# Substitutions in an antibody Fv against Leptospira GreAB

The target was the transcription elongation factor GreAB from Leptospira.

Target sequence: MNGKRIVSKQDHQRILSKIESPEKPEASHQPTLQLLKKELSKAKKIDPKEVPQDLITMNSKFVLKDIGDAKAYQFTLVYPEDFEPKEGKISVLSPHGTALIGIRVGEVVRWPFAGGEKYLRVQELLYQPAASDHFHL

Starting Fv: VH: QLQLQESGPGLVKPSETLTLTCTVSGGSINDSKFEWVWIRQPPGKGLEWIGHIKTDGSKGYNPSLKSRVTVSVDTSKNQFSLKLNSVAATDTALYYCARFPLKASLPNSGIWGQGTLVTVSS VL: QSALTQPASVSGSPGQSITISCTGTSSDIGYSGLISWYQQHPGKAPELMIYKVSKRPSGVSDRFSGSKSGNTASLTISGLQAEDEADYYCSSETYFDGEVFGGGTKLTVL

Computed backbone of the complex, before any changes:
């Protein structure tokens, strides 16, 4: 498990609203979403203007590098309505998004999938809303 | 209007390599909104994704076939290809090539070829 | 990748409604709204009937509808007609390995 996560107060509020959406009430009871809620409750909440430049936030674009075969992948962390796995857009509500929200460049994430798991290092951030003063996304 | 046509051998011997080519007409293969896909269907059975390729060179494969499969694209010929090594009787199937959109917002996704039957027999 | 489980067959009479299920794991269906349904008549390539769980491509009859609850997606065909007799496949997108198809369901119209 990675160290203590950092999440902006804005991201925290919006993610929780997606977890507890009235349109999909049974989704909030899924074990993985309960885990995301737990991780967000433990995270340090900060002002959006205090977000470190190397932090994965909502709508960040970043490069993950597979430690095993050195392949690099470009991803964007998005809200569920923007989920597009073929374009590398990861829903924050997925197990993968749960592993990524609030971690920093240089950290390694466990990427679960049906055939097992990968270990991916956060290689770099390509875009972060706070670093670009895009607080309305 | 864009069309896809599979070509290649109808009969391949066990342990040999199957090579199929898909020719794209009525449009360009060099289009970043799409991926180019191989899918197969054994006789009387369901659909199985084999692999895909995008024009930026990225590709992915069905894990059960990954050790034996290669997909490639030749933009100058407007074609993409499948190689499946070390074939066995279980590789007997109808092979489709297809174009799939990368975003679900592109409607009426999935343009498929007619399929070509490949039989693996000694 | 987890397999998508469909019933092997379903049947119905003309004018009835039928539902075909597609069950996967939380990592496939429960987290994603990117389930597609394909119809395949004998000797033909599959045709997209539903995408993004419930959206219908242009030209597909509104008798076809899709939904999802938990780990199960459903295709519902109302006003069943003889021409609906076909094989039906669900699919889900993955991050690395393309799409996963269900095993298929043969619909018989009695």
């Amino acid at each position: 498990m990675n160290g203590k996560r950092i999440v902006s107060k804005q991201d925290h509020q919006r993610i929780l609203s997606k977890i507890e959406s009235p349109e999909k009430p049974e989704a909030s009871h899924q074990p993985t979403l309960q885990l995301l809620k737990k991780e967000l409750s433990k995270a340090k909440k900060i002002d959006p203007k205090e977000v470190p430049q190397d932090l994965i936030t909502m709508n960040s674009k970043f490069v993950l590098k597979d430690i095993g075969d050195a392949k690099a992948y470009q991803f964007t962390l998005v809200y569920p309505e923007d989920f597009e796995p073929k374009e590398g857009k990861i829903s924050v509500l997925s197990p993968h998004g749960t592993a990524l929200i609030g971690i920093r460049v240089g950290e390694v994430v466990r990427w679960p999938f049906a055939g097992g798991e990968k270990y991916l290092r956060v290689q770099e951030l390509l875009y972060q809303p706070a670093a670009s003063d895009h607080f309305h996304l | 209007q864009l069309q896809l046509q599979e070509s290649g051998p109808g009969l391949v011997k066990p342990s040999e390599t199957l090579t199929l080519t898909c020719t794209v007409s009525g449009g360009s293969i060099n289009d970043s909104k799409f991926e180019w896909v191989w899918i197969r269907q054994p006789p009387g059975k369901g659909l199985e994704w084999i692999g895909h390729i995008k024009t930026d060179g990225s590709k992915g494969y069905n894990p059960s076939l990954k050790s034996r499969v290669t997909v490639s694209v030749d933009t100058s010929k407007n074609q993409f290809s499948l190689k499946l090594n070390s074939v066995a009787a279980t590789d007997t199937a109808l092979y489709y090539c297809a174009r799939f959109p990368l975003k679900a917002s592109l409607p009426n996704s999935g343009i498929w070829g007619q399929g070509t039957l490949v039989t693996v027999s000694s | 990748q987890s397999a998508l489980t469909q019933p092997a067959s379903v049947s119905g009479s003309p004018g009835q409604s039928i539902t075909i299920s597609c069950t996967g794991t939380s990592s496939d269906i429960g987290y994603s709204g990117l389930i597609s349904w394909y119809q395949q008549h004998p000797g033909k390539a599959p045709e997209l009937m539903i995408y993004k769980v419930s959206k219908r491509p242009s030209g597909v009859s509104d008798r076809f509808s899709g939904s999802k609850s938990g780990n199960t997606a459903s295709l519902t065909i109302s006003g069943l007609q003889a021409e609906d007799e076909a094989d039906y496949y669900c699919s889900s997108e993955t991050y690395f390995d393309g799409e996963v198809f269900g095993g298929g369901t043969k619909l018989t119209v009695l």

Every structure and change in binding described here was predicted by computation, not measured.

## Variant 1

The predicted binding outcome for L:S32I with L:F96E, compared with the starting design, was a wash. (H: and L: mark the antibody's heavy and light chains, target residues have no prefix, and each chain is numbered sequentially.)

In CDR-L3, L:F96 had lain against Y73, F75, W111 and K118, whereas glutamate reached only Y73. In CDR-L1, isoleucine lost the serine's contact with F83, but L:Y31 picked that residue up. The contacts did not explain why losing the ring cost so little. The starting design remained the running best.

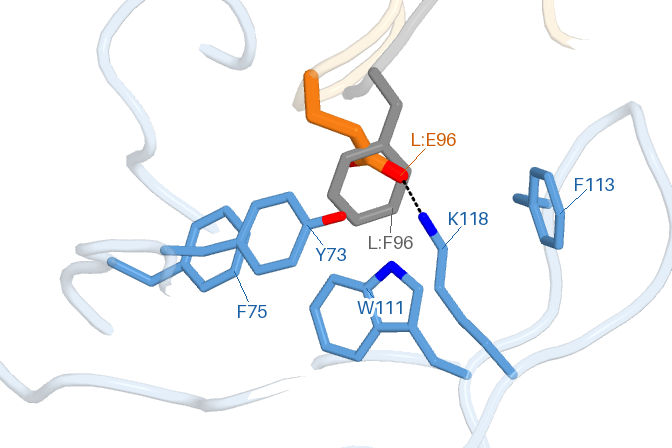
L:F96E is shown with the old side chain in gray, the new one in orange, and target residues Y73, F75, W111, F113 and K118 in blue. Each close-up shows one of several predicted models, with close polar atoms joined by dashes; the text goes by what most predictions agree on, which may be fewer bonds.

## Variant 2

Introducing L:T94A and L:F96I gave no appreciable shift in predicted binding. Alanine gave up a marginal contact with P85, while isoleucine kept all the partners of L:F96, suggesting that another hydrophobic side chain could serve in this setting. Nearby, L:D97 gained a contact with F113. Neither substitution was kept.

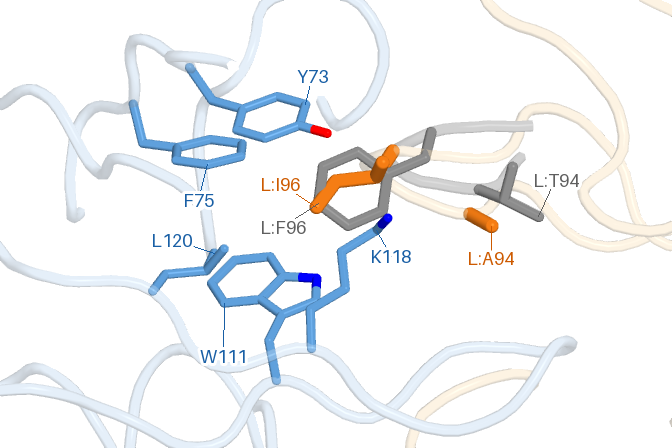
L:T94A and L:F96I are shown with Y73, F75, W111, K118 and L120.

## Variant 3

For H:L102E with H:K103M, the consequence was far worse predicted binding. These CDR-H3 positions had contacted K86 and E87, respectively, and the variant could not be placed reliably on the target. Adding a negative charge and removing a positive one may have been unfavorable beside the acidic E84 and E87. The pair was dropped.

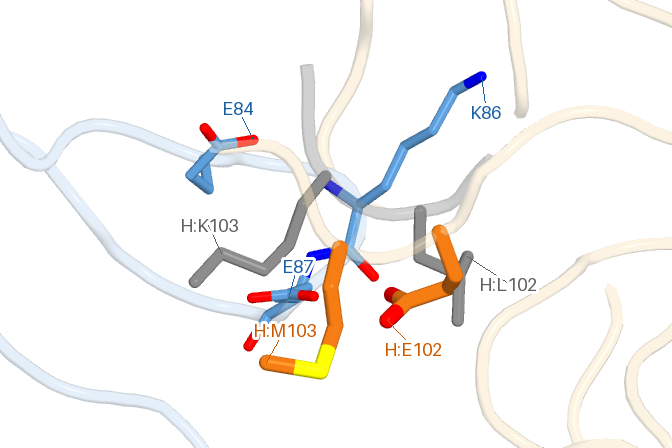
H:L102E and H:K103M are laid onto the earlier design's pose, with E84, K86 and E87.

## Variant 4

H:F100R with L:Y95D was expected to make binding much weaker. In CDR-L3, L:Y95 had nestled among F75, F83, P85, I90, H96 and W111, while H:F100 in CDR-H3 had only grazed K86. No dependable complex emerged. Aspartate would plausibly suit that largely nonpolar pocket poorly, and arginine might repel K86, but the effects could not be separated. Both were discarded.

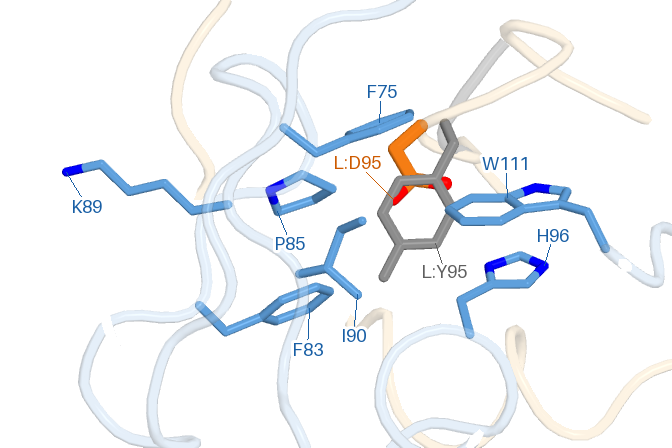
L:Y95D is shown with F75, F83, P85, K89, I90, H96 and W111.

## Variant 5

Against the running best, the computed outcome for H:P101Y was about even. Proline at this CDR-H3 position had scarcely reached K86, and tyrosine formed a hydrogen bond to it through its own backbone. The ring found no target partner, which may explain why the larger residue added nothing. The substitution was not carried forward.

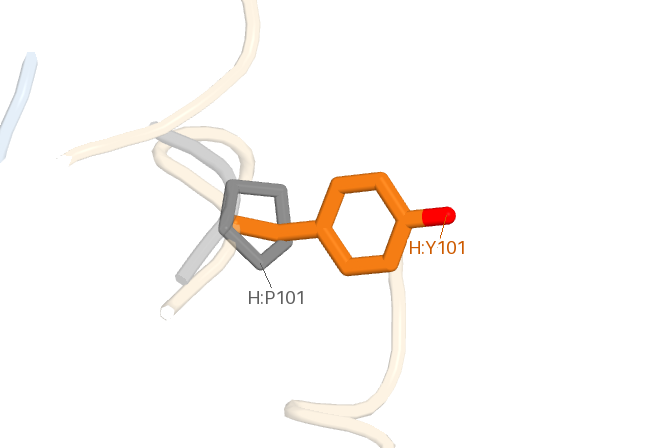
H:P101Y is shown with no target residue close enough to draw.

## Variant 6

Introducing H:K103H and L:E93D left predicted binding much as it was. Histidine kept the contact with E87, added a hydrogen bond to E84 and removed a positive charge near K89. In CDR-L3, aspartate stayed against P85 and K86 and formed a salt bridge with the latter. Elsewhere, L:Y31 exchanged P95 for the target's L93. New polar contacts must repay the cost of displacing water, and these may only have broken even. The running best was unchanged.

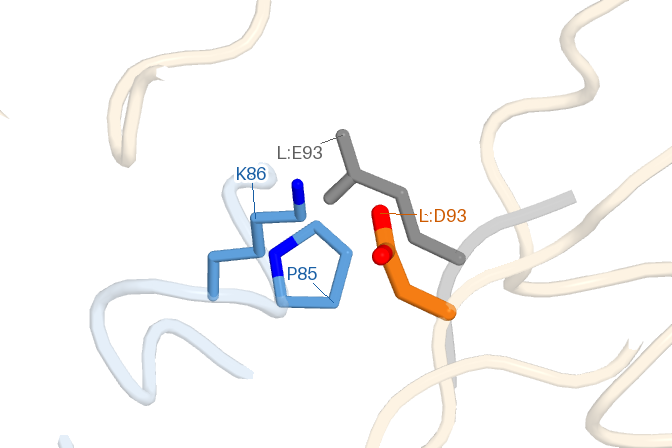
L:E93D is shown with P85 and K86.

## Variant 7

In the case of H:K54E, modelled binding worsened. The CDR-H2 lysine had donated a hydrogen bond to the backbone of K86, which a charged glutamate side chain cannot do. That loss was a possible cause, although the variant's placement was too uncertain to confirm it. Lysine was retained.

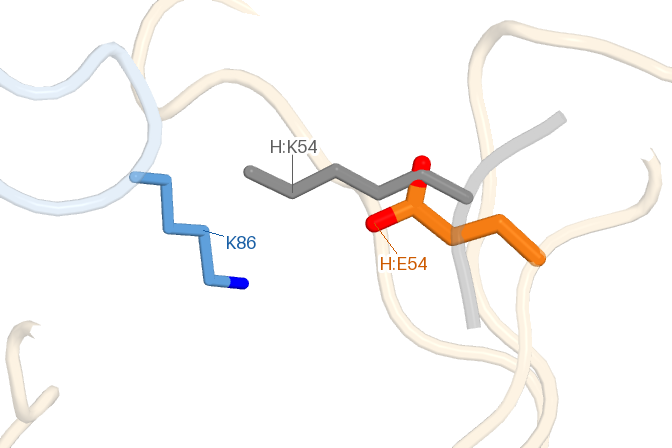
H:K54E is shown with K86.

## Variant 8

There was reason to expect that L:G33W made binding stronger. Glycine in CDR-L1 had only brushed F83, whereas tryptophan spread across P25, P80, F83 and S91. Its broad ring probably helped by burying nonpolar surface that glycine left uncovered.

The Fv also shifted on the target. H:H52 gained a contact with K86 and a hydrogen bond to E87, and H:K54 formed a salt bridge with E84. In exchange, H:E35 and H:L102 lost their packing against K86, and H:A104 lost its backbone hydrogen bond to E84. This variant became the running best.

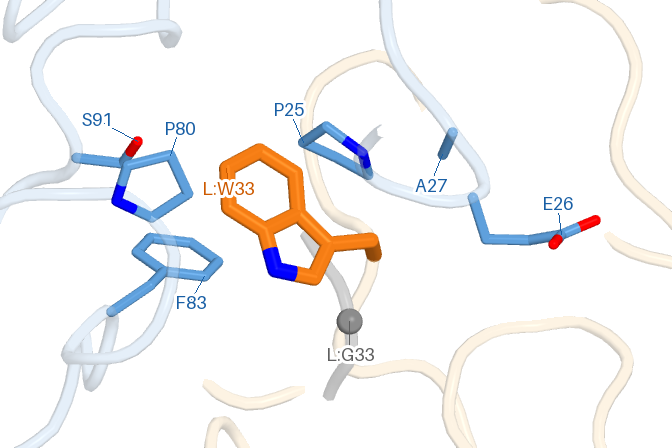
L:G33W is shown with P25, E26, A27, P80, F83 and S91.

## Variant 9

The predicted outcome for L:L34Y, relative to the new running best, was a loss. Tyrosine preserved the CDR-L1 leucine's contacts with F83 and P85 and added a hydrogen bond to the backbone of F83, while L:F96 gained the target's L120. These apparently favorable contacts did not explain the result. The variant was set aside.

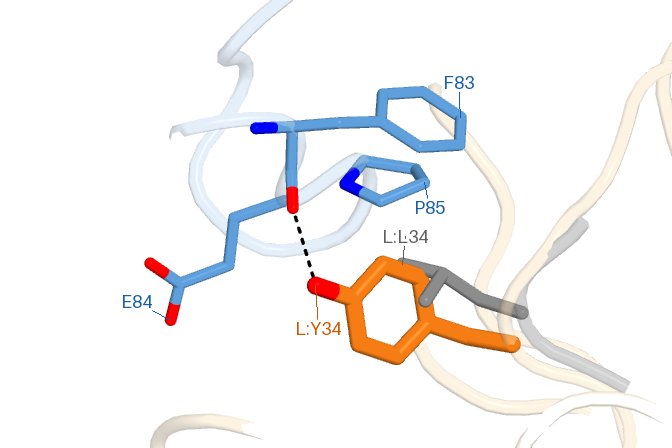
L:L34Y is shown with F83, E84 and P85.

## Variant 10

Introducing H:L102R and L:F96I brought a decline in predicted binding. Leucine had made only glancing contact with E84, and arginine placed a positive charge near K89. Isoleucine now held only Y73, unlike in variant 2. In addition, L:E93 lost a salt bridge with K86, and L:W33 lost P25. Charge repulsion, poorer packing or both could have been responsible, and neither substitution was kept.

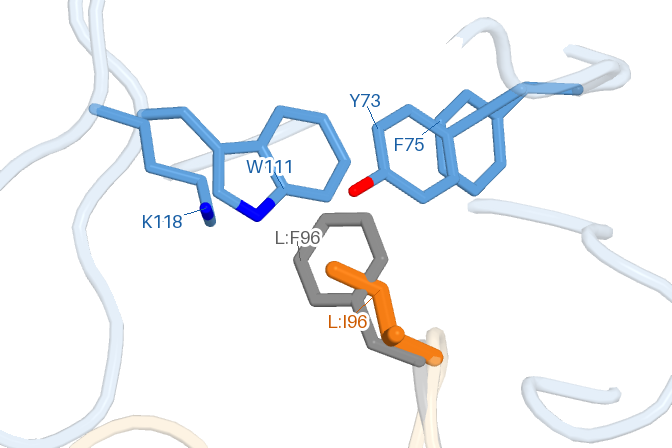
L:F96I is shown with Y73, F75, W111 and K118.

## Variant 11

With L:F96I and L:G98Q, computed binding worsened sharply. The running best had L:F96 against the aromatic patch around F75 and L:G98 just within reach of K86, but the variant yielded no trustworthy arrangement to compare. Glycine permits backbone angles that glutamine disfavors, so CDR-L3 may have been distorted, though isoleucine could also have contributed. The pair was rejected.

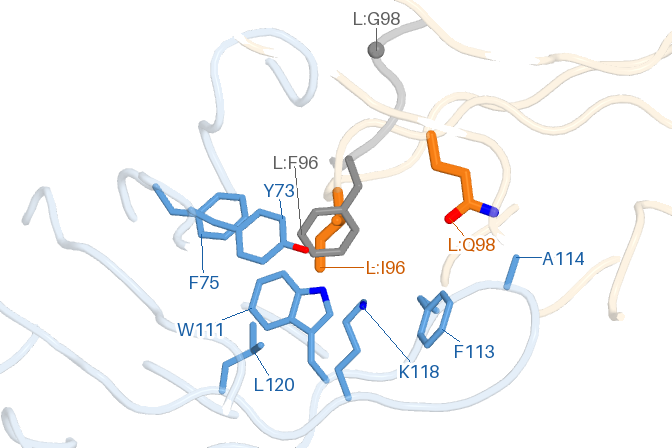
L:F96I and L:G98Q are shown with Y73, F75, W111, F113, A114, K118 and L120.

## Variant 12

L:G30E together with L:L34Y was expected to strengthen binding. Tyrosine made the same contacts with F83 and P85 as in variant 9, and neither glycine nor glutamate at L:30 touched the target consistently. Around them, L:Y31 gained H96 and P112, the framework residue L:N71 replaced L:T25 against A114, and L:W33 lost P25 and S91.

Because L:L34Y alone had been unfavorable in the same background, adding L:G30E made the difference, perhaps by reshaping CDR-L1. Whether glutamate would have helped without the tyrosine was not tested. Both substitutions entered the running best.

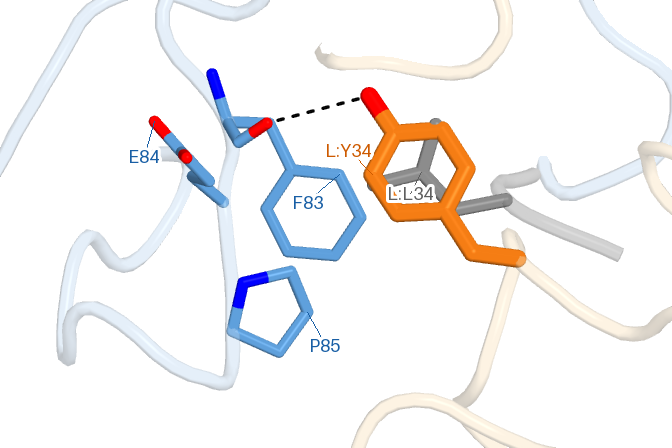
L:L34Y is shown beside F83, E84 and P85.

## Variant 13

Compared with that running best, the modelled outcome for H:K59M with L:Y95F was a large loss. Methionine in CDR-H2, like the lysine before it, only skimmed E87. Phenylalanine stayed in the tyrosine's pocket but lost H96, and light-chain contacts with P112 and A114 rearranged. The tyrosine hydroxyl may have mattered, as may the positive charge near E87, but neither was tested alone. Neither substitution was adopted.

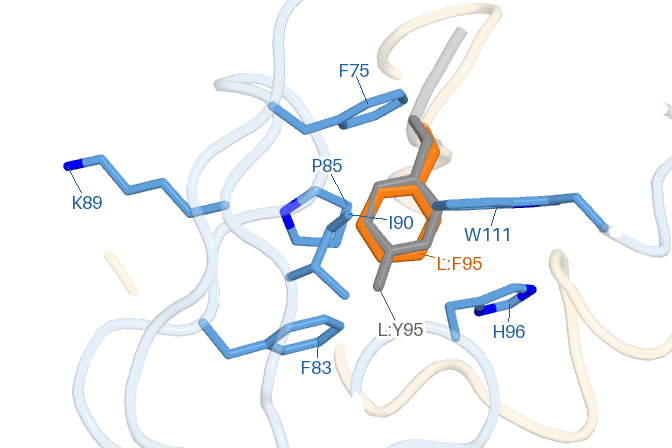
L:Y95F is shown with F75, F83, P85, K89, I90, H96 and W111.

## Variant 14

Introducing H:K54H produced a steep decline in predicted binding. Lysine had formed a salt bridge with E84 and rested against E87, despite the nearby K89. The variant's position on the target could not be established. Histidine is shorter and mostly uncharged, so this result and variant 7 both suggested a need for a long, positive hydrogen-bond donor. Lysine stayed.

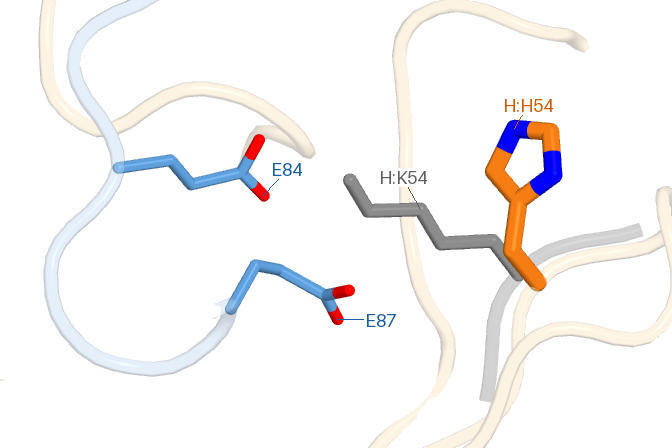
H:K54H is laid onto the earlier design's pose, with E84 and E87.

## The final design

The overall best was variant 12, which carried L:G30E, L:G33W and L:L34Y. It was predicted to bind far better than the starting design, and its interface was modelled with confidence.

Final Fv: VH: QLQLQESGPGLVKPSETLTLTCTVSGGSINDSKFEWVWIRQPPGKGLEWIGHIKTDGSKGYNPSLKSRVTVSVDTSKNQFSLKLNSVAATDTALYYCARFPLKASLPNSGIWGQGTLVTVSS VL: QSALTQPASVSGSPGQSITISCTGTSSDIEYSWYISWYQQHPGKAPELMIYKVSKRPSGVSDRFSGSKSGNTASLTISGLQAEDEADYYCSSETYFDGEVFGGGTKLTVL

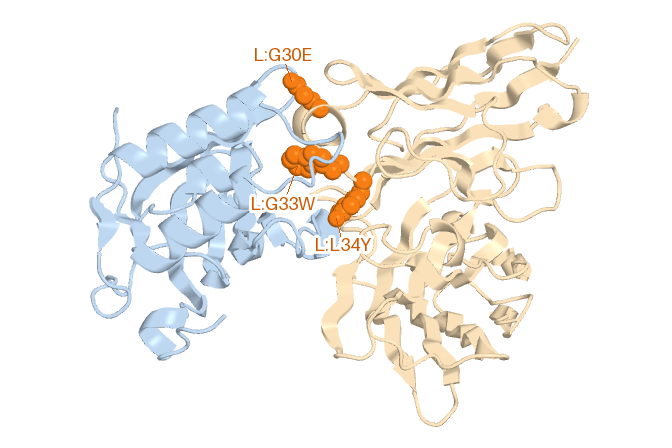
The final complex is shown with the target in pale blue, the binder in pale orange, and the side chains that differ from the start as orange spheres.

## What the target wants from a binder

The predictions favored aromatic light-chain residues over the target's nonpolar surface. Tryptophan at L:33, which finally lay against A27, F83 and S94, was the only substitution that helped when made alone. L:Y95 filled the pocket lined by F75, F83 and W111, while L:Y31 covered P95, H96 and P112. L:Y34 met F83 and P85 but was favored only alongside L:E30. L:F96 covered Y73, F75, W111 and K118, and variants replacing it were neutral before L:G33W and unfavorable afterward, always with a second substitution present.

The favored design also matched the charges from D82 to E87. H:E35 and L:E99 paired with K86, H:K54 with E84 and H:K103 with D82, while H:H52 formed a hydrogen bond to E87.

The clearest changes to avoid were glutamate or histidine in place of H:K54. Less directly, since these changes came in pairs, the predictions argued against replacing L:Y95, placing a charge at H:100 or H:102, or enlarging L:G98. An extra hydrogen bond or salt bridge was not enough to ensure better predicted binding.